Residue by Residue: A Nanobody Against a DUF4406 Domain-Containing Protein

The target is a DUF4406 domain-containing protein from Gammaproteobacteria, possibly one domain of a longer chain: MARISRHKKVYIAGPMSGMVGENRREFHLAADVQRELGHVVLNPATLPAGLSEPEYMSICMPMLMCCDMIYLLDGWEDSNGAKAEYALAKKLGLLIVYQEGTDHEIALIGLGGRL

The binder is a nanobody, numbered sequentially along the chain shown, and its starting sequence is: QVQLVESGGGLVQAGGSLRLSCAASGRIVSYLPMGWFRQAPGKEREFVAVVRRRDLSTDYAHSVKGRFTISRDNAKNTVYLQMNSLKPEDTAVYYCAVLLPYYEGLIIAYWGQGTQVTVSS

Structure prediction before any mutation:
């Protein structure tokens, strides 16, 4: 088996407000995926409940700024917090990964999918 | 760790049907797209079908579209490939895969050991 992996620091971004359990299960599952790849994960779902949205953002922006990569959960486009984090990630030149891949990535699936 | 075990392969006459199953284990597997690839003797491995985790959307290689159906049962952590109207050209080792989206537009896949499908004329 030949898998090429480069260790990165990964921030998990996605919708939380107004969702069942603030969608924390999905954040923790995504973090597990990234840890399986050997990455260090900064996961906002480890923060306690009960903070205001500005307080979450005040803590999470520095977390994101420490990372090499942003991992975007499905539904991130409907979250103001995740959109702000995406915009910052783009400005900082972070690697951007979408939870289920982009349509482009899926269209390239075949024998030539890179390892 | 991800482990994938394919089953359901065999010998079938042209026009027949087979259903492949892939039992997956590992914490992450039910959260990722799963698919099927195949490799005929002397040829490169080629994409067959994929099913996504959240919305269950699918995509197929042109050569199998309309004849093959991929599905998944997230409760059983299992993906299926229903193969109908089989042709001798479908003869191959079929591999189950788990797809990991990665940076720079790359996909990394975990593979099973494969199951042989042989379609006789």
């Amino acid at each position: 088996m030949a898998r090429i992996s480069r260790h990165k620091k990964v921030y998990i971004a996605g919708p939380m407000s107004g969702m069942v359990g603030e969608n924390r299960r999905e954040f923790h599952l995504a973090a597990d995926v990234q840890r399986e790849l050997g990455h260090v994960v900064l996961n906002p779902a480890t923060l306690p409940a009960g903070l205001s949205e500005p307080e979450y953002m005040s803590i999470c922006m520095p977390m994101l700024m420490c990372c090499d990569m942003i991992y975007l959960l499905d539904g991130w486009e409907d979250s103001n917090g995740a959109k702000a984090e995406y915009a910052l990630a783009k400005k900082l030149g972070l690697l951007i990964v979408y939870q289920e891949g982009t349509d482009h990535e899926i269209a390239l699936i075949g024998l030539g999918g890179r390892l | 760790q991800v482990q994938l075990v394919e089953s359901g392969g065999g010998l079938v006459q042209a026009g027949g049907s087979l259903r492949l199953s892939c039992a997956a284990s590992g914490r992450i597997v039910s959260y990722l797209p799963m698919g099927w690839f195949r490799q005929a003797p002397g040829k490169e491995r080629e994409f067959v079908a994929v099913v996504r985790r959240r919305d269950l959307s699918t995509d197929y290689a042109h050569s199998v579209k309309g004849r093959f159906t991929i599905s998944r049962d997230n409760a059983k952590n299992t993906v299926y490939l229903q193969m109908n109207s089989l042709k001798p050209e479908d003869t191959a080792v079929y591999y189950c895969a788990v797809l990991l989206p990665y940076y720079e537009g790359l996909i990394i896949a975990y593979w099973g050991q494969g199951t042989q499908v042989t379609v006789s004329s």

The binding site is built mainly from two target helices, one running from E26 to L37 and the other from Q99 to I109. Strand residues K8, M69, L95 and V97 lie beside them, with loop residues R6, H39, D74 and L115 at the margins. The surface mixes greasy side chains, such as L29, V33, L37, I106 and I109, with many acids, among them D32, E36, E100, D103 and E105. The nanobody meets it with all three of its variable loops (CDRs) and a little framework. No binding has been measured for anything described here: the structures and the effects of every edit are computed. Each design below is compared with the working design, meaning the best so far.

The first design carries Y102M, in the middle of CDR3. In the starting design, Y102 only grazes the target's L37, V97 and E105. The edit is predicted to impair binding. The model does not place M102 reliably, and such light contacts at Y102 do not explain the loss. The starting design remains the working design.

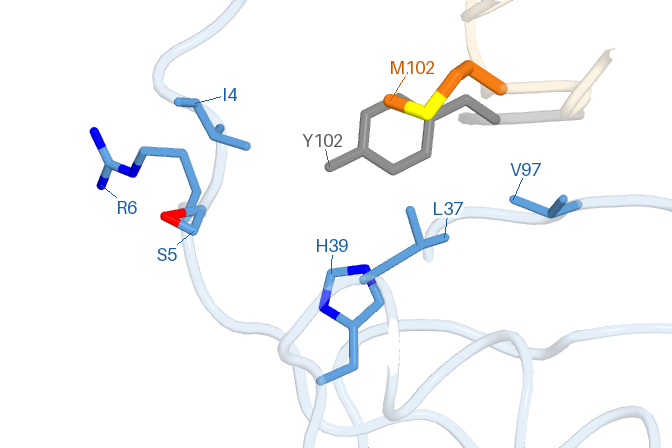
Close-up of Y102M near target residues R6, L37, H39 and V97, with the old side chain in gray, the new one in orange and the target's residues in blue. In every panel, a dashed line is a polar contact in that particular model; the description keeps to bonds found in a majority of the models.

The next design combines R27Y in CDR1 with R52A in CDR2. R27 forms a salt bridge with the target's D32, while R52 lies against E100 and I106. Together the edits are predicted to impair binding, and neither new side chain has a dependable position. Two positive charges near target acids disappear at once, which may be the cost, but the pair cannot show which one matters. Neither edit is kept.

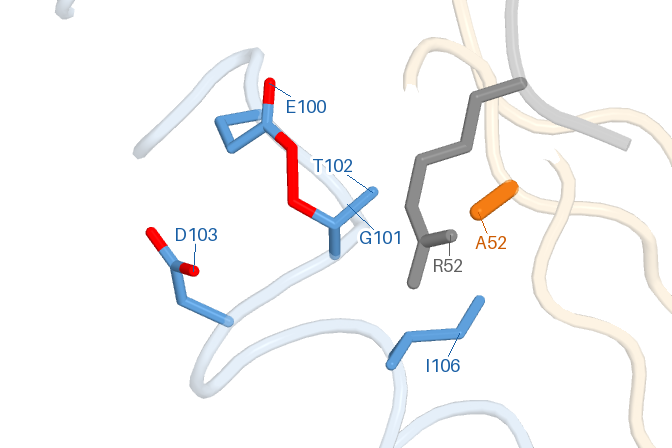
Close-up of R52A near target residues E100, D103 and I106.

G105L/I108P changes two positions in the second half of CDR3. G105 makes slight contact with the target's E105, and I108 has no lasting contact. This design, too, is predicted to impair binding, with the placement of both new residues uncertain. Since little contact was there to lose, the cause may lie in the loop itself: proline restricts the backbone, and leucine is far bulkier than glycine. The working design is unchanged.

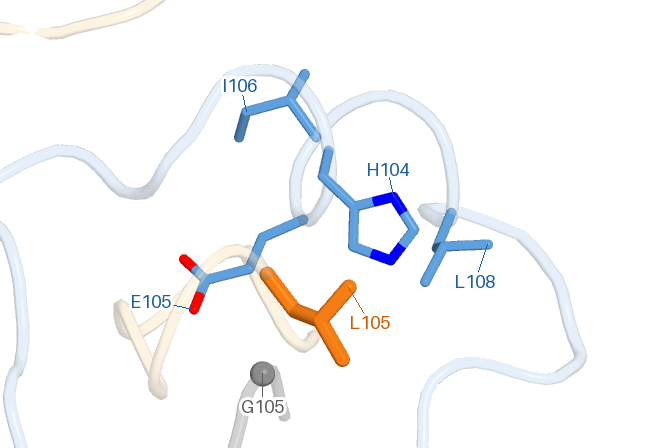
Close-up of G105L near target residues H104, E105 and I106, with the variant laid onto the earlier design's pose.

L100I/P101V alters two neighbors near the start of CDR3. L100 lightly touches the target's V33 and L37, and P101 rests on Q99. The prediction is again a plain loss, without a clear position for either replacement. Valine lacks proline's backbone-restraining ring, so the loop may hold its shape less well, though L100I could equally be to blame. Both edits are dropped.

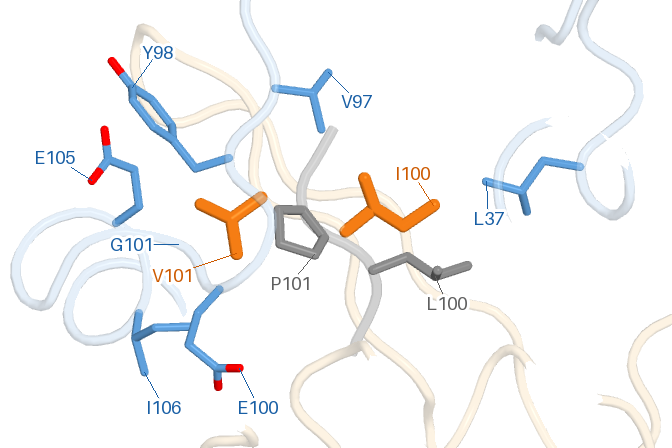
Close-up of L100I/P101V near target residues L37, V97, Q99's neighbor Y98, and I106.

P101V returns in the next design, now paired with E104D. P101 still rests on the target's Q99, and E104 has no steady contact. The pair is predicted to impair binding, and the new side chains cannot be placed with confidence. E104D keeps its negative charge and had no contact to lose, so suspicion leans toward P101V, but this design does not isolate it. The starting design stays in place.

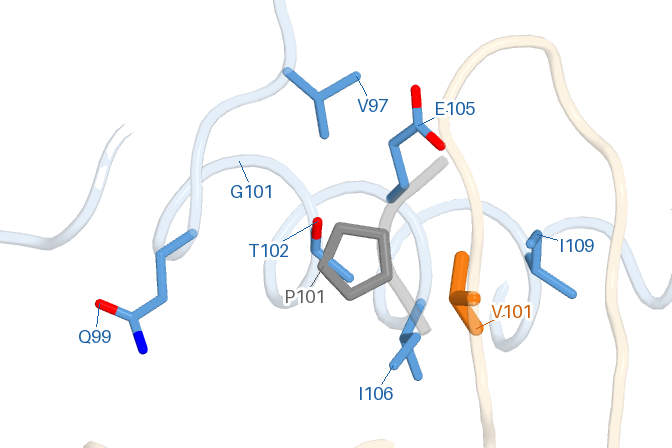
Close-up of P101V near target residues Q99, T102, E105 and I106.

Y102D revisits the center of CDR3, where Y102 grazes L37, V97 and E105. This edit is predicted to improve binding, and it is carried forward. D102 forms a salt bridge with the target's R6, hydrogen-bonds to H39 and packs against L37. The whole pose shifts: L100 gains contact with E36, and P101's backbone hydrogen-bonds to Q34, while I28 leaves D32 and F47 leaves I109. D55 also comes close to E100, acid near acid. The likely benefit is the new pairing of opposite charges with R6.

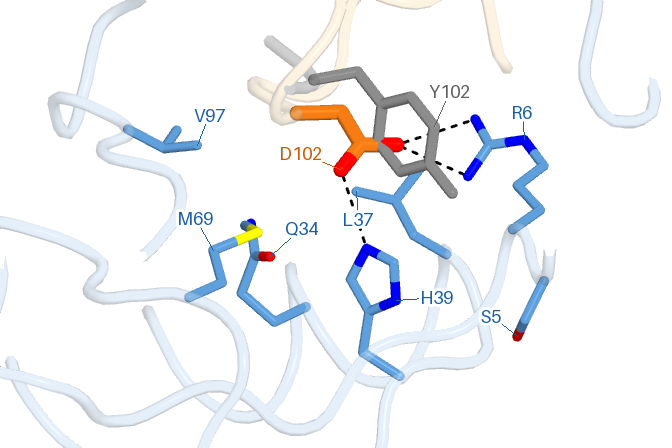
Close-up of Y102D near target residues R6, L37 and H39.

On this new working design, P101F/A109L enlarges two CDR3 side chains. P101 now packs on the target's Y71 and Q99 besides its backbone bond to Q34; A109 has no steady contact. The pair is predicted to impair binding severely. F101 packs on Y98, E100, G101 and I106, and L109 on I4 and L37, but the pose moves and L100 trades V33, E36 and L37 for V97. Extra contacts evidently do not ensure a better prediction; the added bulk may push the loop out of a favorable arrangement. Neither edit is retained.

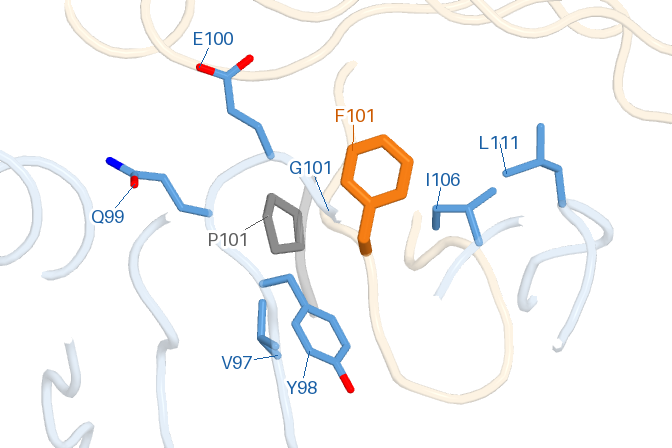
Close-up of P101F near target residues Y98, E100, G101 and I106.

V50R/R53E/R54V rewrites part of CDR2. V50 has no steady contact, R53's backbone hydrogen-bonds to the target's E100, and R54 makes salt bridges with E26 and D74, as well as a backbone bond to E100. The three edits are predicted to impair binding. R50 just reaches D103, E53 finds no lasting partner, and V54 only brushes D74; the pose shifts, and P101 leaves Q99. Placing a negative charge at 53 and removing a positive one at 54 probably suits an acid-rich surface poorly, though the edits cannot be separated. The working design still differs from the start only by Y102D.

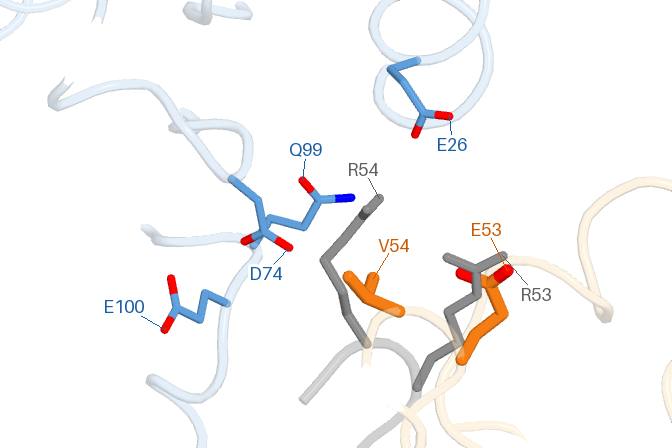
Close-up of R53E/R54V near target residues E26, D74 and E100.

Y103D/G105S comes next, also in CDR3. Y103's side chain hydrogen-bonds to the backbone of the target's R6 and packs on K8, H39, M69 and L95, whereas G105 has no steady contact. The pair is predicted to impair binding by a wide margin, with no reliable position for either new residue. Aspartate has no aromatic ring to cover M69 and L95, a likely reason, although G105S may contribute. Both edits are set aside.

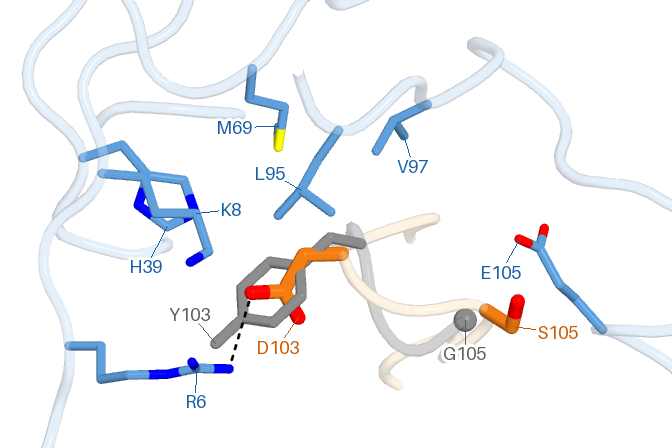
Close-up of Y103D/G105S near target residues R6, K8, M69 and L95.

P101I tests position 101 by itself, where the proline bonds to Q34 through its backbone and packs on Y71 and Q99. The edit is predicted to impair binding. I101 exchanges those contacts for a backbone-to-backbone hydrogen bond with Y98, and the pose shifts. R52 gains a salt bridge with E100 and L32 gains contact with L37, but R53 loses its backbone bond to E100, and L100 leaves V33 and E36. Without proline's restraint, the loop may settle differently. P101 stays.

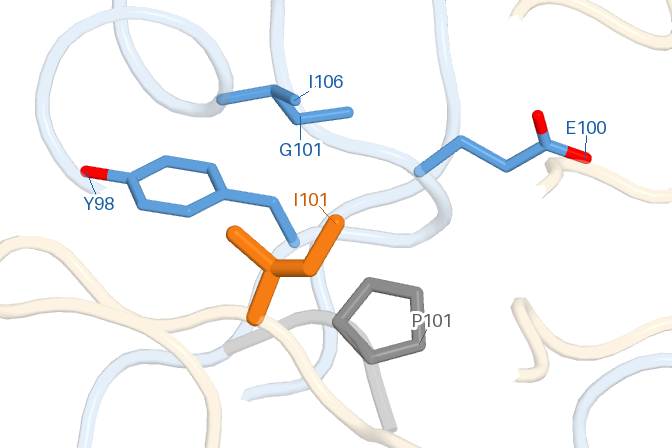
Close-up of P101I near target residues Y98, E100 and I106, with the old binder laid onto the new pose.

D102L/L106N/I107V spreads three edits along CDR3. D102 holds the target's R6, H39 and L37; L106 shares a backbone-to-backbone hydrogen bond with A107; I107 packs on L37 and I109. Together they are predicted to impair binding greatly, and the model leaves all three new side chains unsettled. Leucine cannot form a salt bridge with R6, which may account for much of the loss, but the trio does not prove it. None is adopted.

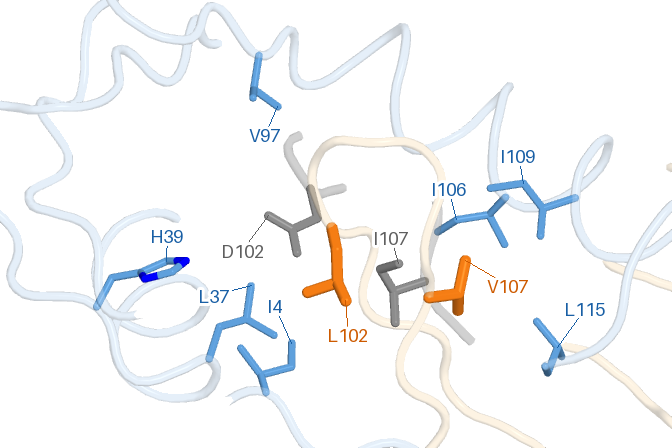
Close-up of D102L/I107V near target residues L37, H39, I106 and I109.

I107V appears again, this time with D59G, at the end of CDR2. D59 barely reaches the target's H104, and I107 packs on L37 and I109. The pair is predicted to improve binding, and both edits join the working design. V107 keeps L37 but not I109, while G59 touches I106 only lightly. Elsewhere, F47 gains I109 and G110, V50 gains I106, and D55 no longer crowds E100. Easing repulsion between acids is one plausible reason; which edit does more is unresolved.

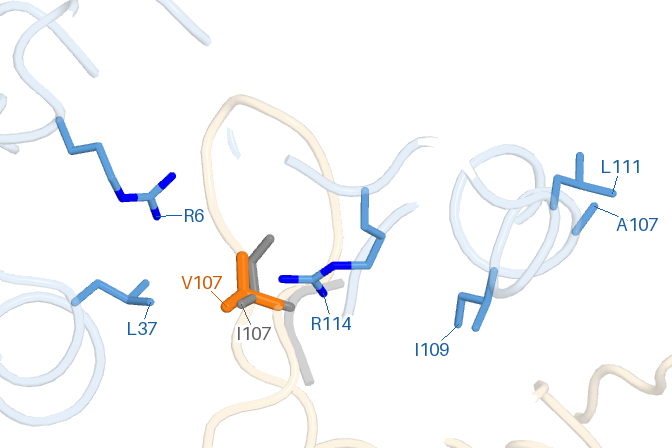
Close-up of I107V near target residues L37, A107 and I109.

P33S/I108Y/Y110R reaches from CDR1 to the end of CDR3. P33 packs on the target's E100, I108 barely meets R114, and Y110 hydrogen-bonds to and packs on E36. The three edits are predicted to improve binding, and all are carried forward. S33 now packs on I106, Y108 hydrogen-bonds to R6 and packs on L37, and R110 adds a salt bridge with E36 and a hydrogen bond to its backbone. As the pose shifts, R54 gains a salt bridge with D103, while R52 gives up its contacts with E100. The opposite charges of R110 and E36 offer a likely reason, though the gain belongs to the three edits jointly.

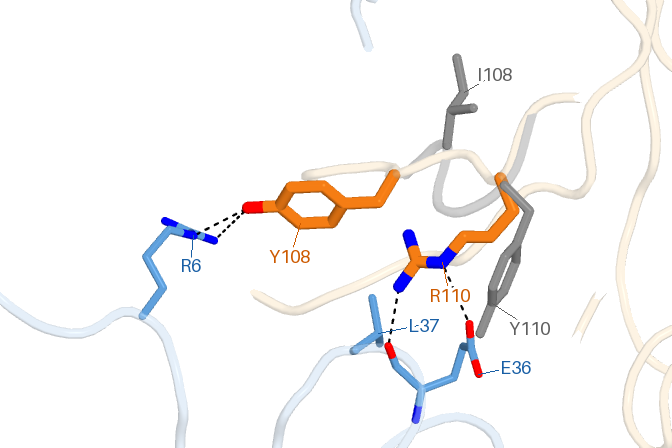
Close-up of I108Y/Y110R near target residues R6, E36 and L37, with the old binder laid onto the new pose.

P101V now stands alone in the updated working design, where P101 packs on the target's T102 and I106. It is predicted to impair binding strongly, and V101 has no dependable placement. Here the loss belongs to this edit. Valine is similarly greasy, so the likelier explanation is the loss of proline's hold on the backbone. The proline is kept.

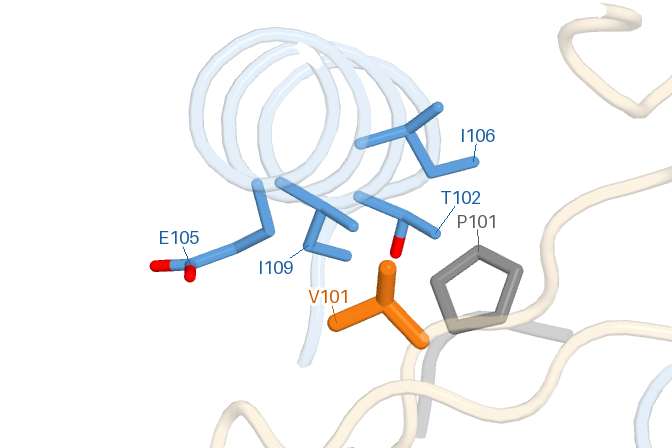
Close-up of P101V near target residues T102, E105 and I106.

Y31R/D102E pairs a CDR1 edit with a CDR3 edit. Y31 packs on the target's L29, and D102 holds R6, H39 and L37. The design is predicted to impair binding heavily. Yet R31 keeps L29 and gains a salt bridge with E26, albeit close to the like-charged R25, and E102 preserves every contact of D102. What disappears is Y103's hold on R6 and H39. Glutamate's extra length may disturb that neighbor, but Y31R is not excluded as a cause. Both edits are rejected.

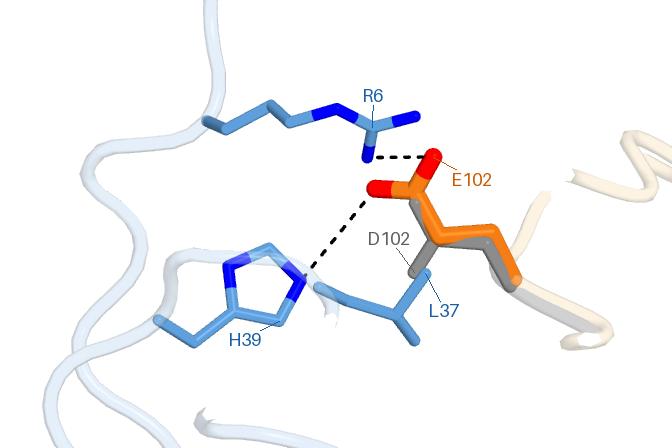
Close-up of D102E near target residues R6, L37 and H39.

R27T/R54L/Y108F removes polar groups from all three CDRs. R27 pairs with the target's D32, R54 with D74 and D103, and Y108 hydrogen-bonds to R6 while packing on L37. Together the edits are predicted to leave binding essentially unchanged. T27 merely skims L29 and D32, L54 has no steady contact, and F108 still packs on R6 and L37. The lost salt bridges would suggest a cost, and the contacts do not explain its absence. With no gain predicted, the working design stands.

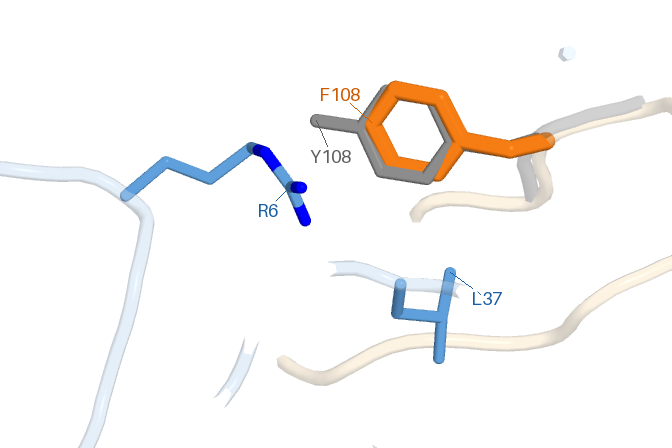
Close-up of Y108F near target residues R6 and L37.

L100N tests a single CDR3 position, where leucine packs on the target's E36 and L37. The edit is predicted to impair binding markedly, and N100 has no settled position. Asparagine is polar and probably a poor match for greasy L37. The edit is discarded.

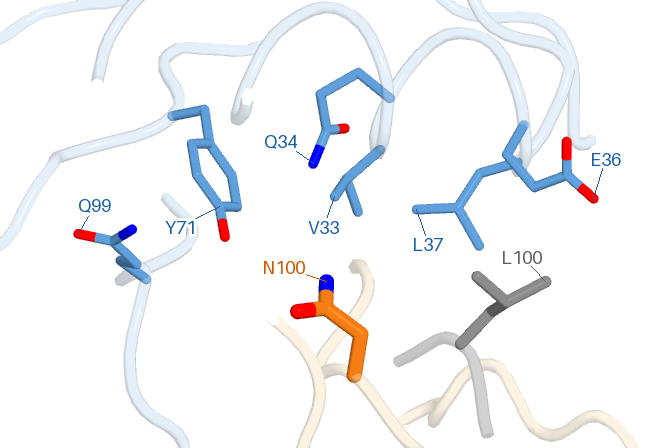
Close-up of L100N near target residues V33, E36 and L37.

The best design overall is therefore the one carrying P33S, D59G, Y102D, I107V, I108Y and Y110R, predicted to bind far better than the starting design, with moderate confidence in its modelled interface: QVQLVESGGGLVQAGGSLRLSCAASGRIVSYLSMGWFRQAPGKEREFVAVVRRRDLSTGYAHSVKGRFTISRDNAKNTVYLQMNSLKPEDTAVYYCAVLLPDYEGLVYARWGQGTQVTVSS

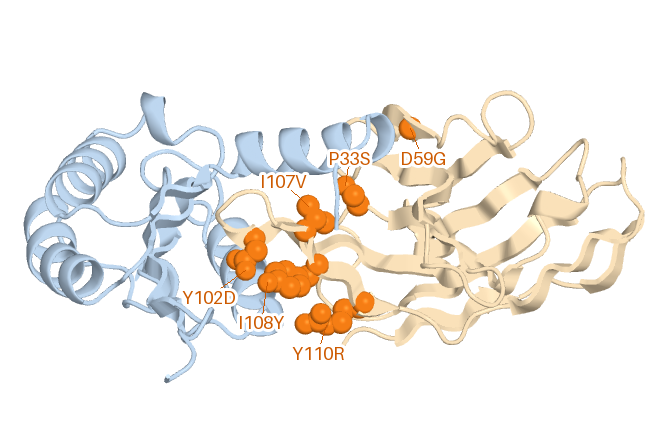
The whole complex, with the target in pale blue, the binder in pale orange and the side chains that differ from the start as orange spheres.

The predictions favor a binder that reads this surface mainly through CDR3. Position 100 wants a greasy side chain against L37, and asparagine fails there. Position 101 wants proline: valine and isoleucine each lose on their own, and phenylalanine loses in a pair. Position 102 favors aspartate, facing R6 and H39; methionine does worse than the original tyrosine, and leucine and glutamate appear only in losing combinations. Position 103 appears to need tyrosine's ring over M69 and L95, though its one replacement came with another edit. At 108 an aromatic residue suits L37, and its hydroxyl may be dispensable. At 110, arginine matches E36, with the credit shared among three edits.

Around this core, positive charge in CDR1 and CDR2 suits the target's acids, but no single arginine is shown to be essential: losing those at 27 and 54 is tolerated in one combination, while other arginine losses accompany worse predictions. The designs to be wary of put an acid at 53, add bulk at 105 or 109, or place a proline at 108, although each of these was tried only alongside other edits. The broader lesson is that a new contact helps only if the loop can make it without giving up the contacts it already has.